# Minibinder design against a HEPN domain protein

The target is a HEPN domain-containing protein from Betaproteobacteria, possibly a single domain of it. The binding site is mostly helical, joining a stretch near the N-terminus with helices and loops from the middle of the chain.

Target sequence: MPRAAEYENLIKTKAFEAVAPTPGAIAGFLRNAADYRSTAEELGPGRHLQVFTLAYEGYFQVVQAVLEFYEVRTKDAGRNLAIQRVSTSLGVDSQEFAFITKAHERRNGTSYVSPFPPVSKAEAATMLSILAKYLPVAHTLTGTP

Starting design, a 92-residue minibinder: HELTDKEIEAYGSIIIMYEEFRKRGGKDPSVKSAKEMVKFFPESDEKLAFKEKFIEKYLENPLEPDPNFNEFAKALLEAVREERKEREEARQ

All structures and effects on binding here are computed predictions, not measurements.

The binder's first helix lies across target residues Leu10, Thr13, Ala15, Gln84 and Arg85. Binder Phe40, Phe41 and Pro42 cover a patch around target Phe97, and binder Glu64 reaches target Lys12 from a loop. Each mutant is built on the best design so far and compared with it. Residues belong to the binder unless marked as the target's.

## The first helix and its neighbors

The first mutant has valine in place of Ile8, which rests on target Lys14 and Ala15, and alanine in place of Gly12, which grazes target Leu10 and Leu81. Computationally, it binds less well than the starting design and is dropped. Val8 keeps only target Ala15, while Ala12 presses on target Leu81. Lost packing or crowding beneath the helix could be responsible.

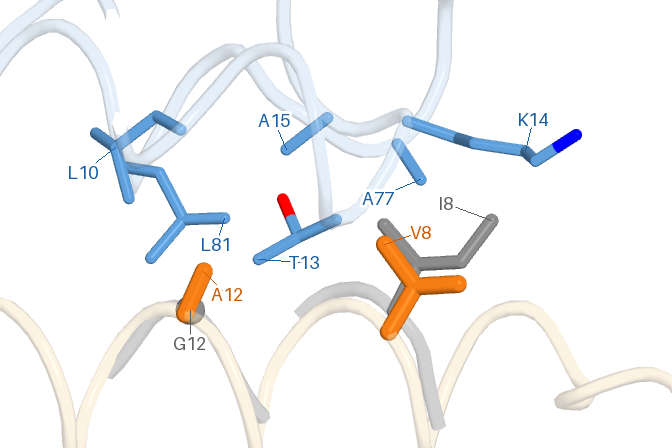
Valine in place of Ile8 and alanine in place of Gly12, with old side chains gray, new ones orange, and target residues, including Ala15 and Leu81, blue. The close-ups each come from a single predicted structure, whose polar contacts are dashed; the text goes by what most predictions agree on, which may be fewer bonds.

Next come histidine in place of Asp5, which touches target Ala77, and glutamine in place of Glu19, which touches target Glu6, hydrogen-bonds to target Asn9 and forms a salt bridge with target Arg85. Versus the starting design, this mutant is probably the stronger binder, and both replacements are kept. His5 covers target Asp76 as well as Ala77, while Gln19 hydrogen-bonds to target Arg85 and the backbone of target Glu6. Each replacement removes a negative charge near an acidic target residue, which may ease repulsion.

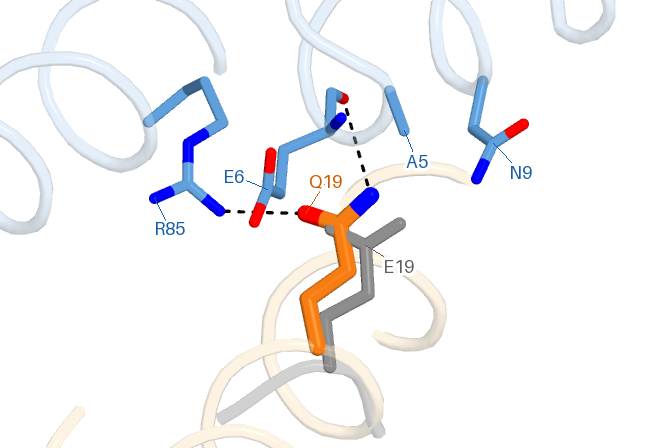
Glutamine in place of Glu19, with target Glu6, Asn9 and Arg85.

Threonine goes in place of Ile8, which now contacts target Lys14, Ala15 and Ala77, and leucine in place of Glu64, the salt-bridge partner of target Lys12. Introduce these and what you get is a predicted decline in binding, so the mutant is set aside. Thr8 touches only target Ala15, and Leu64 finds no stable partner. A new contact between Ile15 and target Thr13 apparently does not make up for the lost packing and salt bridge.

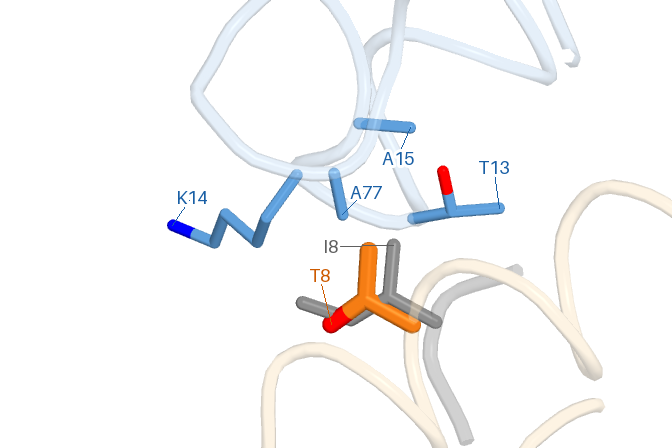
Threonine in place of Ile8, with target Lys14, Ala15 and Ala77.

## The aromatic patch and the middle of the first helix

Alanine in place of Gly12, which lightly touches target Leu10, Thr13 and Leu81, is paired with methionine in place of Phe40, a second-helix residue lying against target Asp93 and Ser94. The prediction in summary: a large setback, and neither is kept. The binder cannot be placed reliably on the target. A methyl group may crowd the first helix, and flexible methionine may substitute poorly for a flat ring.

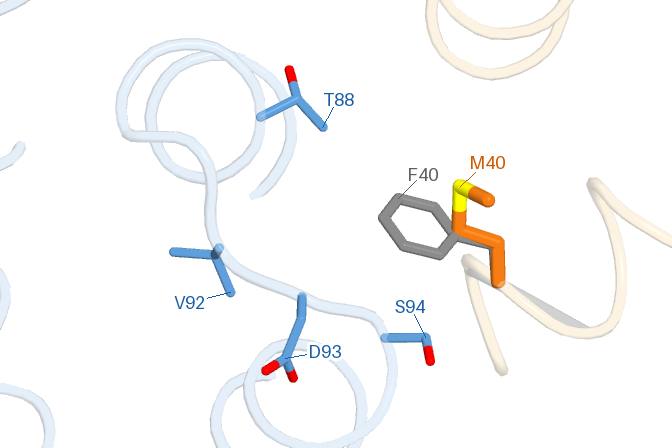
Methionine in place of Phe40, overlaid on the earlier pose beside target Asp93 and Ser94.

Another mutant puts phenylalanine in place of Lys23, which skims target Thr88, and tyrosine in place of Phe40, next to target Asp93 and Ser94. Computationally, it binds far less well than the best design so far and is discarded. Its position on the target is uncertain, so contacts cannot show whether the new ring or the added hydroxyl matters more.

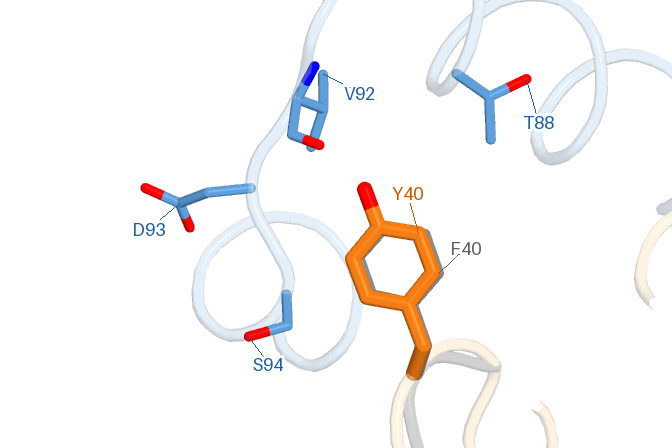
Tyrosine in place of Phe40, overlaid on the earlier pose beside target Asp93 and Ser94.

In the loop after the second helix, proline goes in place of Phe41, which sits against target Thr88 and Phe97, and valine in place of Ser44, which only brushes target Glu105. Versus the best design so far, this is probably a much weaker binder, and it is dropped. Neither new residue holds a contact, the binder shifts, and Ile15 and Ile16 both leave target Leu10. The Phe41 ring may be an anchor for the wider interface, although proline could also distort the loop.

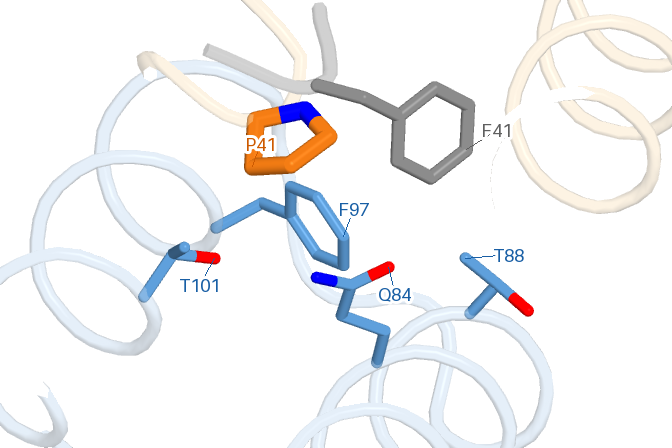
Proline in place of Phe41, with target Thr88 and Phe97.

## The first helix and the loop at position 64

Glutamine in place of Ile16, which nestles among target Leu10, Leu81 and Arg85, comes with isoleucine in place of Glu64, the partner of target Lys12. Make these replacements and predicted binding falls steeply, so neither is retained. No dependable binding arrangement emerges. A polar amide probably suits the target's leucines poorly, and isoleucine cannot form the salt bridge.

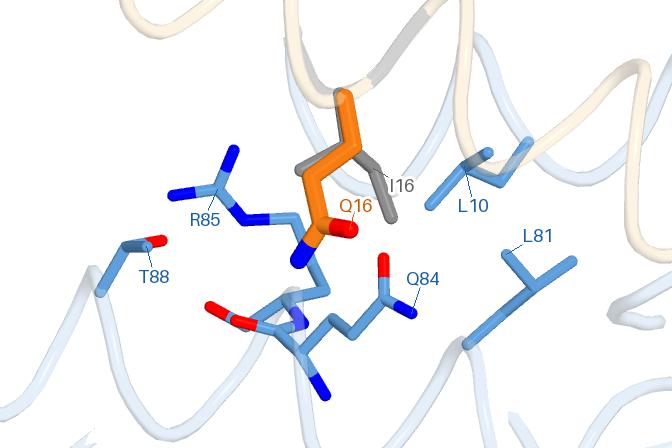
Glutamine in place of Ile16, overlaid on the earlier pose near target Leu10, Leu81 and Arg85.

The next mutant has arginine in place of Glu20, in marginal contact with target Thr88, and leucine in place of Glu64, which pairs with target Lys12. The computed verdict is a large setback, and the design stays as it is. The modelled complex is too uncertain to interpret. One possibility is that the shift toward positive charge is unwelcome near target Lys12 and Arg85.

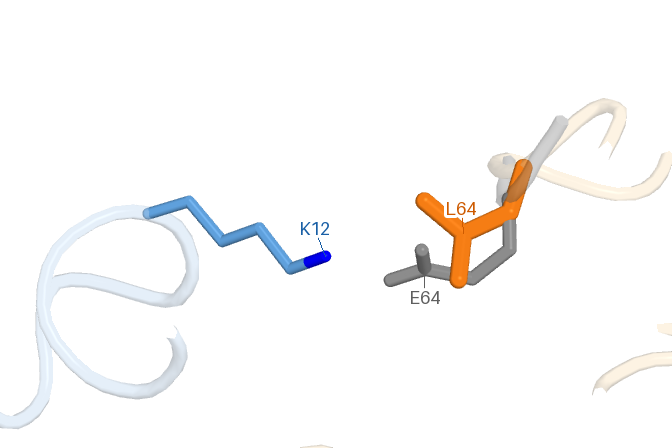
Leucine in place of Glu64, overlaid on the earlier pose beside target Lys12.

Leucine goes in place of Tyr11, which leans on target Thr13, and threonine in place of Ser13, which scarcely reaches target Leu81 and Gln84. Computationally, this binder compares favorably with the best design so far, and both replacements carry forward. Leu11 keeps the tyrosine's contact, while the binder's new Thr13 sits against target Gln84 and hydrogen-bonds to it. Threonine's extra methyl may add packing and orient the hydroxyl, though its effect is not isolated. Elsewhere, Phe40 gains target Phe97, and Glu64 loses its salt bridge.

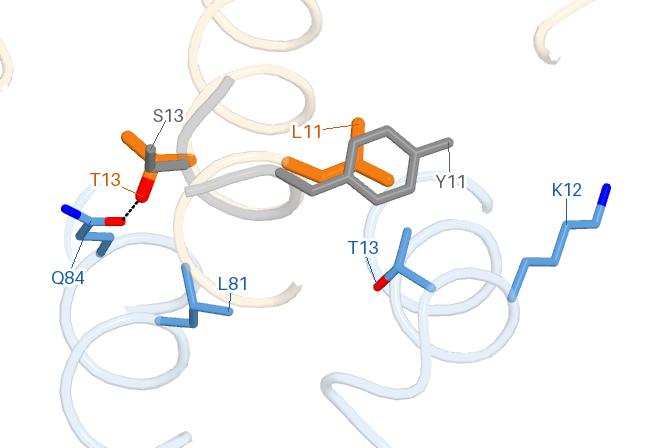
Leucine in place of Tyr11 and threonine in place of Ser13, with target Thr13, Leu81 and Gln84.

Aspartate in place of Gly12, close to target Leu10 and Leu81, is combined with tyrosine in place of Phe41, which contacts target Thr88 and Phe97. Against the best design so far, the mutant is probably far weaker, and it is rejected. Asp12 forms a hydrogen bond to target Gln84 and a salt bridge with target Arg85, and Tyr41 lies on target Ser94 and Phe97. However, the binder moves, and Leu11, Thr13 and Ile16 all lose contacts. The new polar bonds seem to come at the expense of the helix's overall fit.

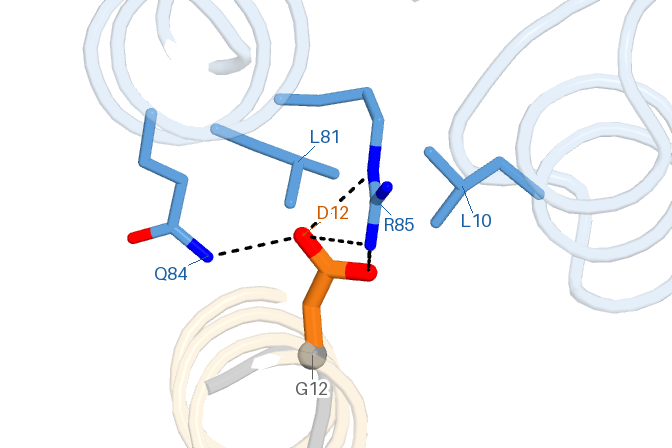
Aspartate in place of Gly12 near target Leu81, Gln84 and Arg85, with the old binder overlaid on the new pose.

An earlier pair returns: threonine in place of Ile8, which touches target Lys14 and Ala15, and leucine in place of Glu64, now without a regular partner. Introduce them here and you get a predicted improvement in binding, so both are kept. Thr8 meets target Ala15 and Ala77, and Leu64 lies against target Asn9, Lys12 and Thr13. Ile15 also gains target Asn9, and Lys23 hydrogen-bonds to the backbone of target Thr88.

Only positions 11 and 13 differ from the earlier attempt. Plausibly there is now no salt bridge to sacrifice, and the smaller Leu11 leaves room for Leu64. The value of a replacement can depend on its surroundings.

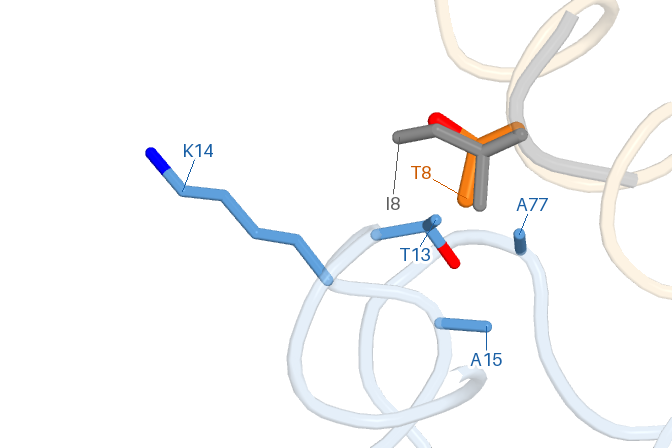
Threonine in place of Ile8, with target Thr13, Lys14, Ala15 and Ala77.

Serine then goes in place of Thr8, which contacts target Ala15 and Ala77, and glutamate in place of Leu64, which contacts target Asn9, Lys12 and Thr13. In sum, a large predicted setback, so Thr8 and Leu64 stay. Ser8 hydrogen-bonds to the backbone of target Thr13 and Glu64 regains its salt bridge, while Ile15 loses target Asn9. In this setting, the packing appears to be worth more than the polar bonds that replace it.

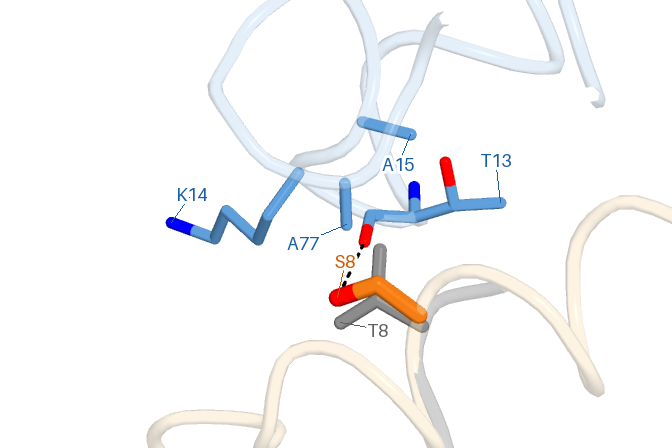
Serine in place of Thr8, with target Thr13, Ala15 and Ala77.

## The helix face over target Leu10, Leu81 and Arg85

This mutant carries histidine in place of Gly12, which grazes target Leu10 and Leu81, and glutamine in place of Ile15, which rests on target Asn9 and Leu10. Computationally, it compares very unfavorably with the best design so far and is dropped. There is no trustworthy placement to inspect. Histidine may be too bulky where the helix approaches the target, and glutamine gives up a hydrophobic surface.

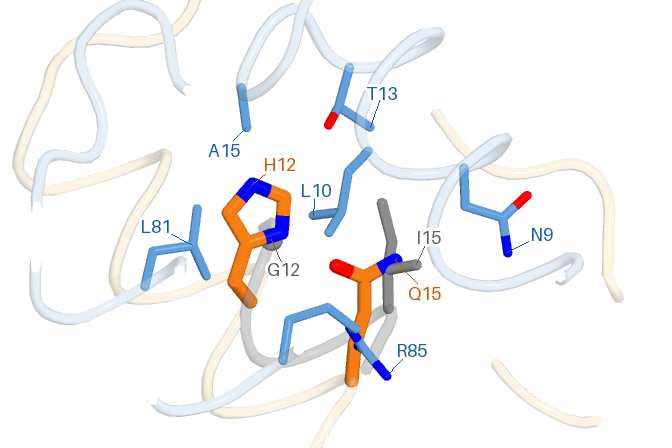
Histidine in place of Gly12 and glutamine in place of Ile15, with target Asn9, Leu10 and Leu81.

Histidine goes in place of the binder's Thr13, hydrogen-bonded to target Gln84, and arginine in place of Gln19, hydrogen-bonded to target Glu6 and Arg85. Versus the best design so far, this is probably a far weaker binder, and it is not kept. How it would sit on the target is unresolved. Histidine may not fit the space threonine occupies, and arginine could be repelled by target Arg85.

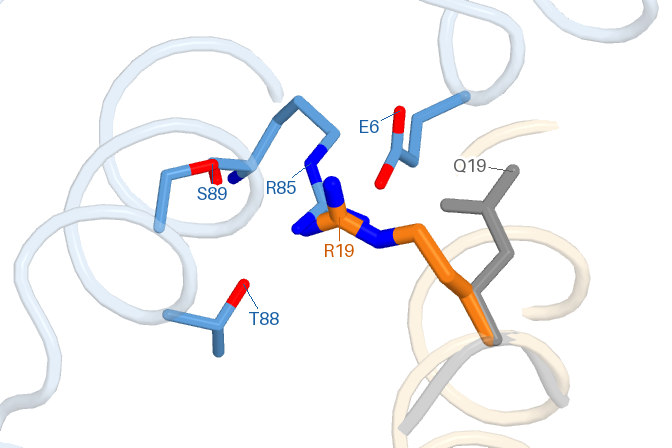
Arginine in place of Gln19, overlaid on the earlier pose near target Glu6 and Arg85.

Aspartate in place of Glu9, which hydrogen-bonds to target Asn80 and touches target Leu81, accompanies threonine in place of Ile16, which contacts target Leu10, Gln84 and Arg85. Put both in and the result is a sharp decline in predicted binding, so neither carries forward. No reliable complex is found. Aspartate may be too short to reach target Asn80, and threonine, like glutamine, may be too polar for position 16.

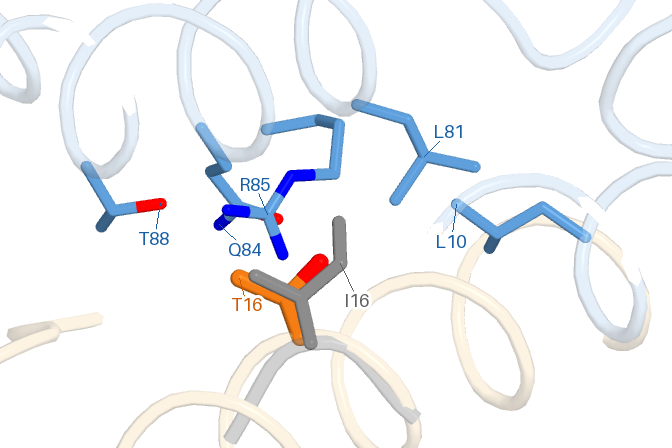
Threonine in place of Ile16, overlaid on the earlier pose near target Leu10, Gln84 and Arg85.

## The aromatic patch and positions outside the interface

Tyrosine goes in place of Phe40, which lies on target Ser94 and Phe97, and lysine in place of Glu43, a loop residue just within reach of target Gln84. Summary for this pair: a predicted setback, and both are dropped. Tyr40 keeps only target Ser94, Lys43 merely brushes target Asn80 and Gln84, and Phe41 loses target Thr88, although Ile16 gains target Leu81. A looser aromatic patch is a likely cause.

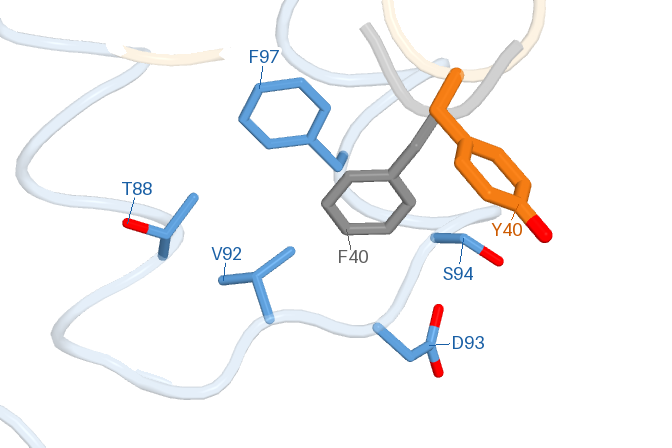
Tyrosine in place of Phe40, with target Thr88, Ser94 and Phe97.

Tryptophan in place of Phe21, in the first helix, is paired with leucine in place of Asn68, in the fourth. Neither original residue is in sustained contact with the target. Computationally, the mutant binds better than the best design so far, and both replacements are kept. The new residues also stay off the target, and Leu64 loses target Thr13, so the contacts do not explain the gain. An effect on the binder's own fold is possible.

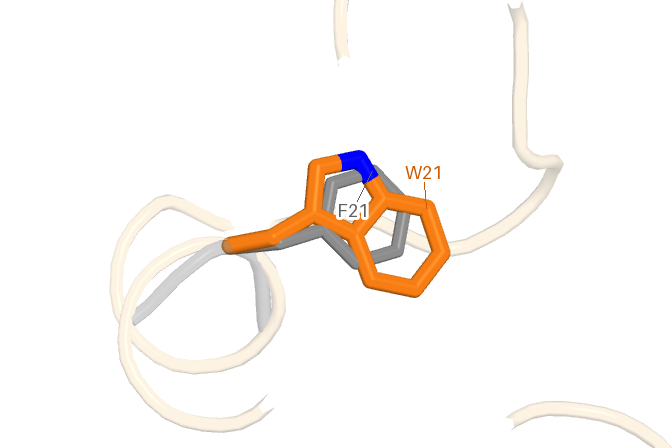
Tryptophan in place of Phe21, with no target residue near enough to be shown.

## The whole interface

That mutant is the best design overall: HELTHKETEALGTIIIMYQEWRKRGGKDPSVKSAKEMVKFFPESDEKLAFKEKFIEKYLENPLLPDPLFNEFAKALLEAVREERKEREEARQ

It differs from the start at His5, Thr8, Leu11, Thr13, Gln19, Trp21, Leu64 and Leu68. It is predicted to bind far better than the starting design, and its interface is modelled with confidence.

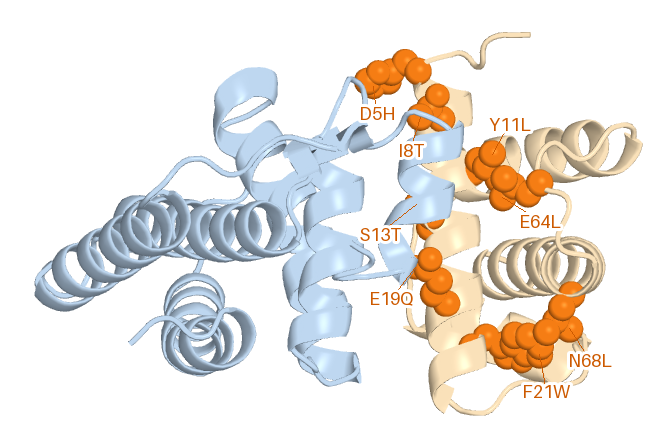
The final complex, with the target pale blue, the binder pale orange, and side chains that differ from the start as orange spheres.

Because the replacements come in pairs, preferences at single positions are inferences. The predictions favor a helix with a hydrophobic center: Ile15 and Ile16 against target Leu10, glycine at position 12 facing target Leu81, and Leu11 on target Thr13. Around that center they favor hydrogen-bonding side chains, with Glu9 reaching target Asn80, Thr13 reaching target Gln84, neutral Gln19 bridging target Glu6 and Arg85, and Lys23 meeting the backbone of target Thr88. His5 and Thr8 cover the target's loops at Ala77 and Ala15.

Beyond the helix, the predictions favor phenylalanines at positions 40 and 41 against target Phe97, with Pro42 on target Ala98. Leucine at position 64, beside target Asn9 and Lys12, is favored once Leu11 and Thr13 are present. They disfavor mutants that add a side chain at position 12, make position 15 or 16 polar, put arginine at position 19 or 20, or replace either interface phenylalanine, as well as those that gain a salt bridge at the cost of established packing.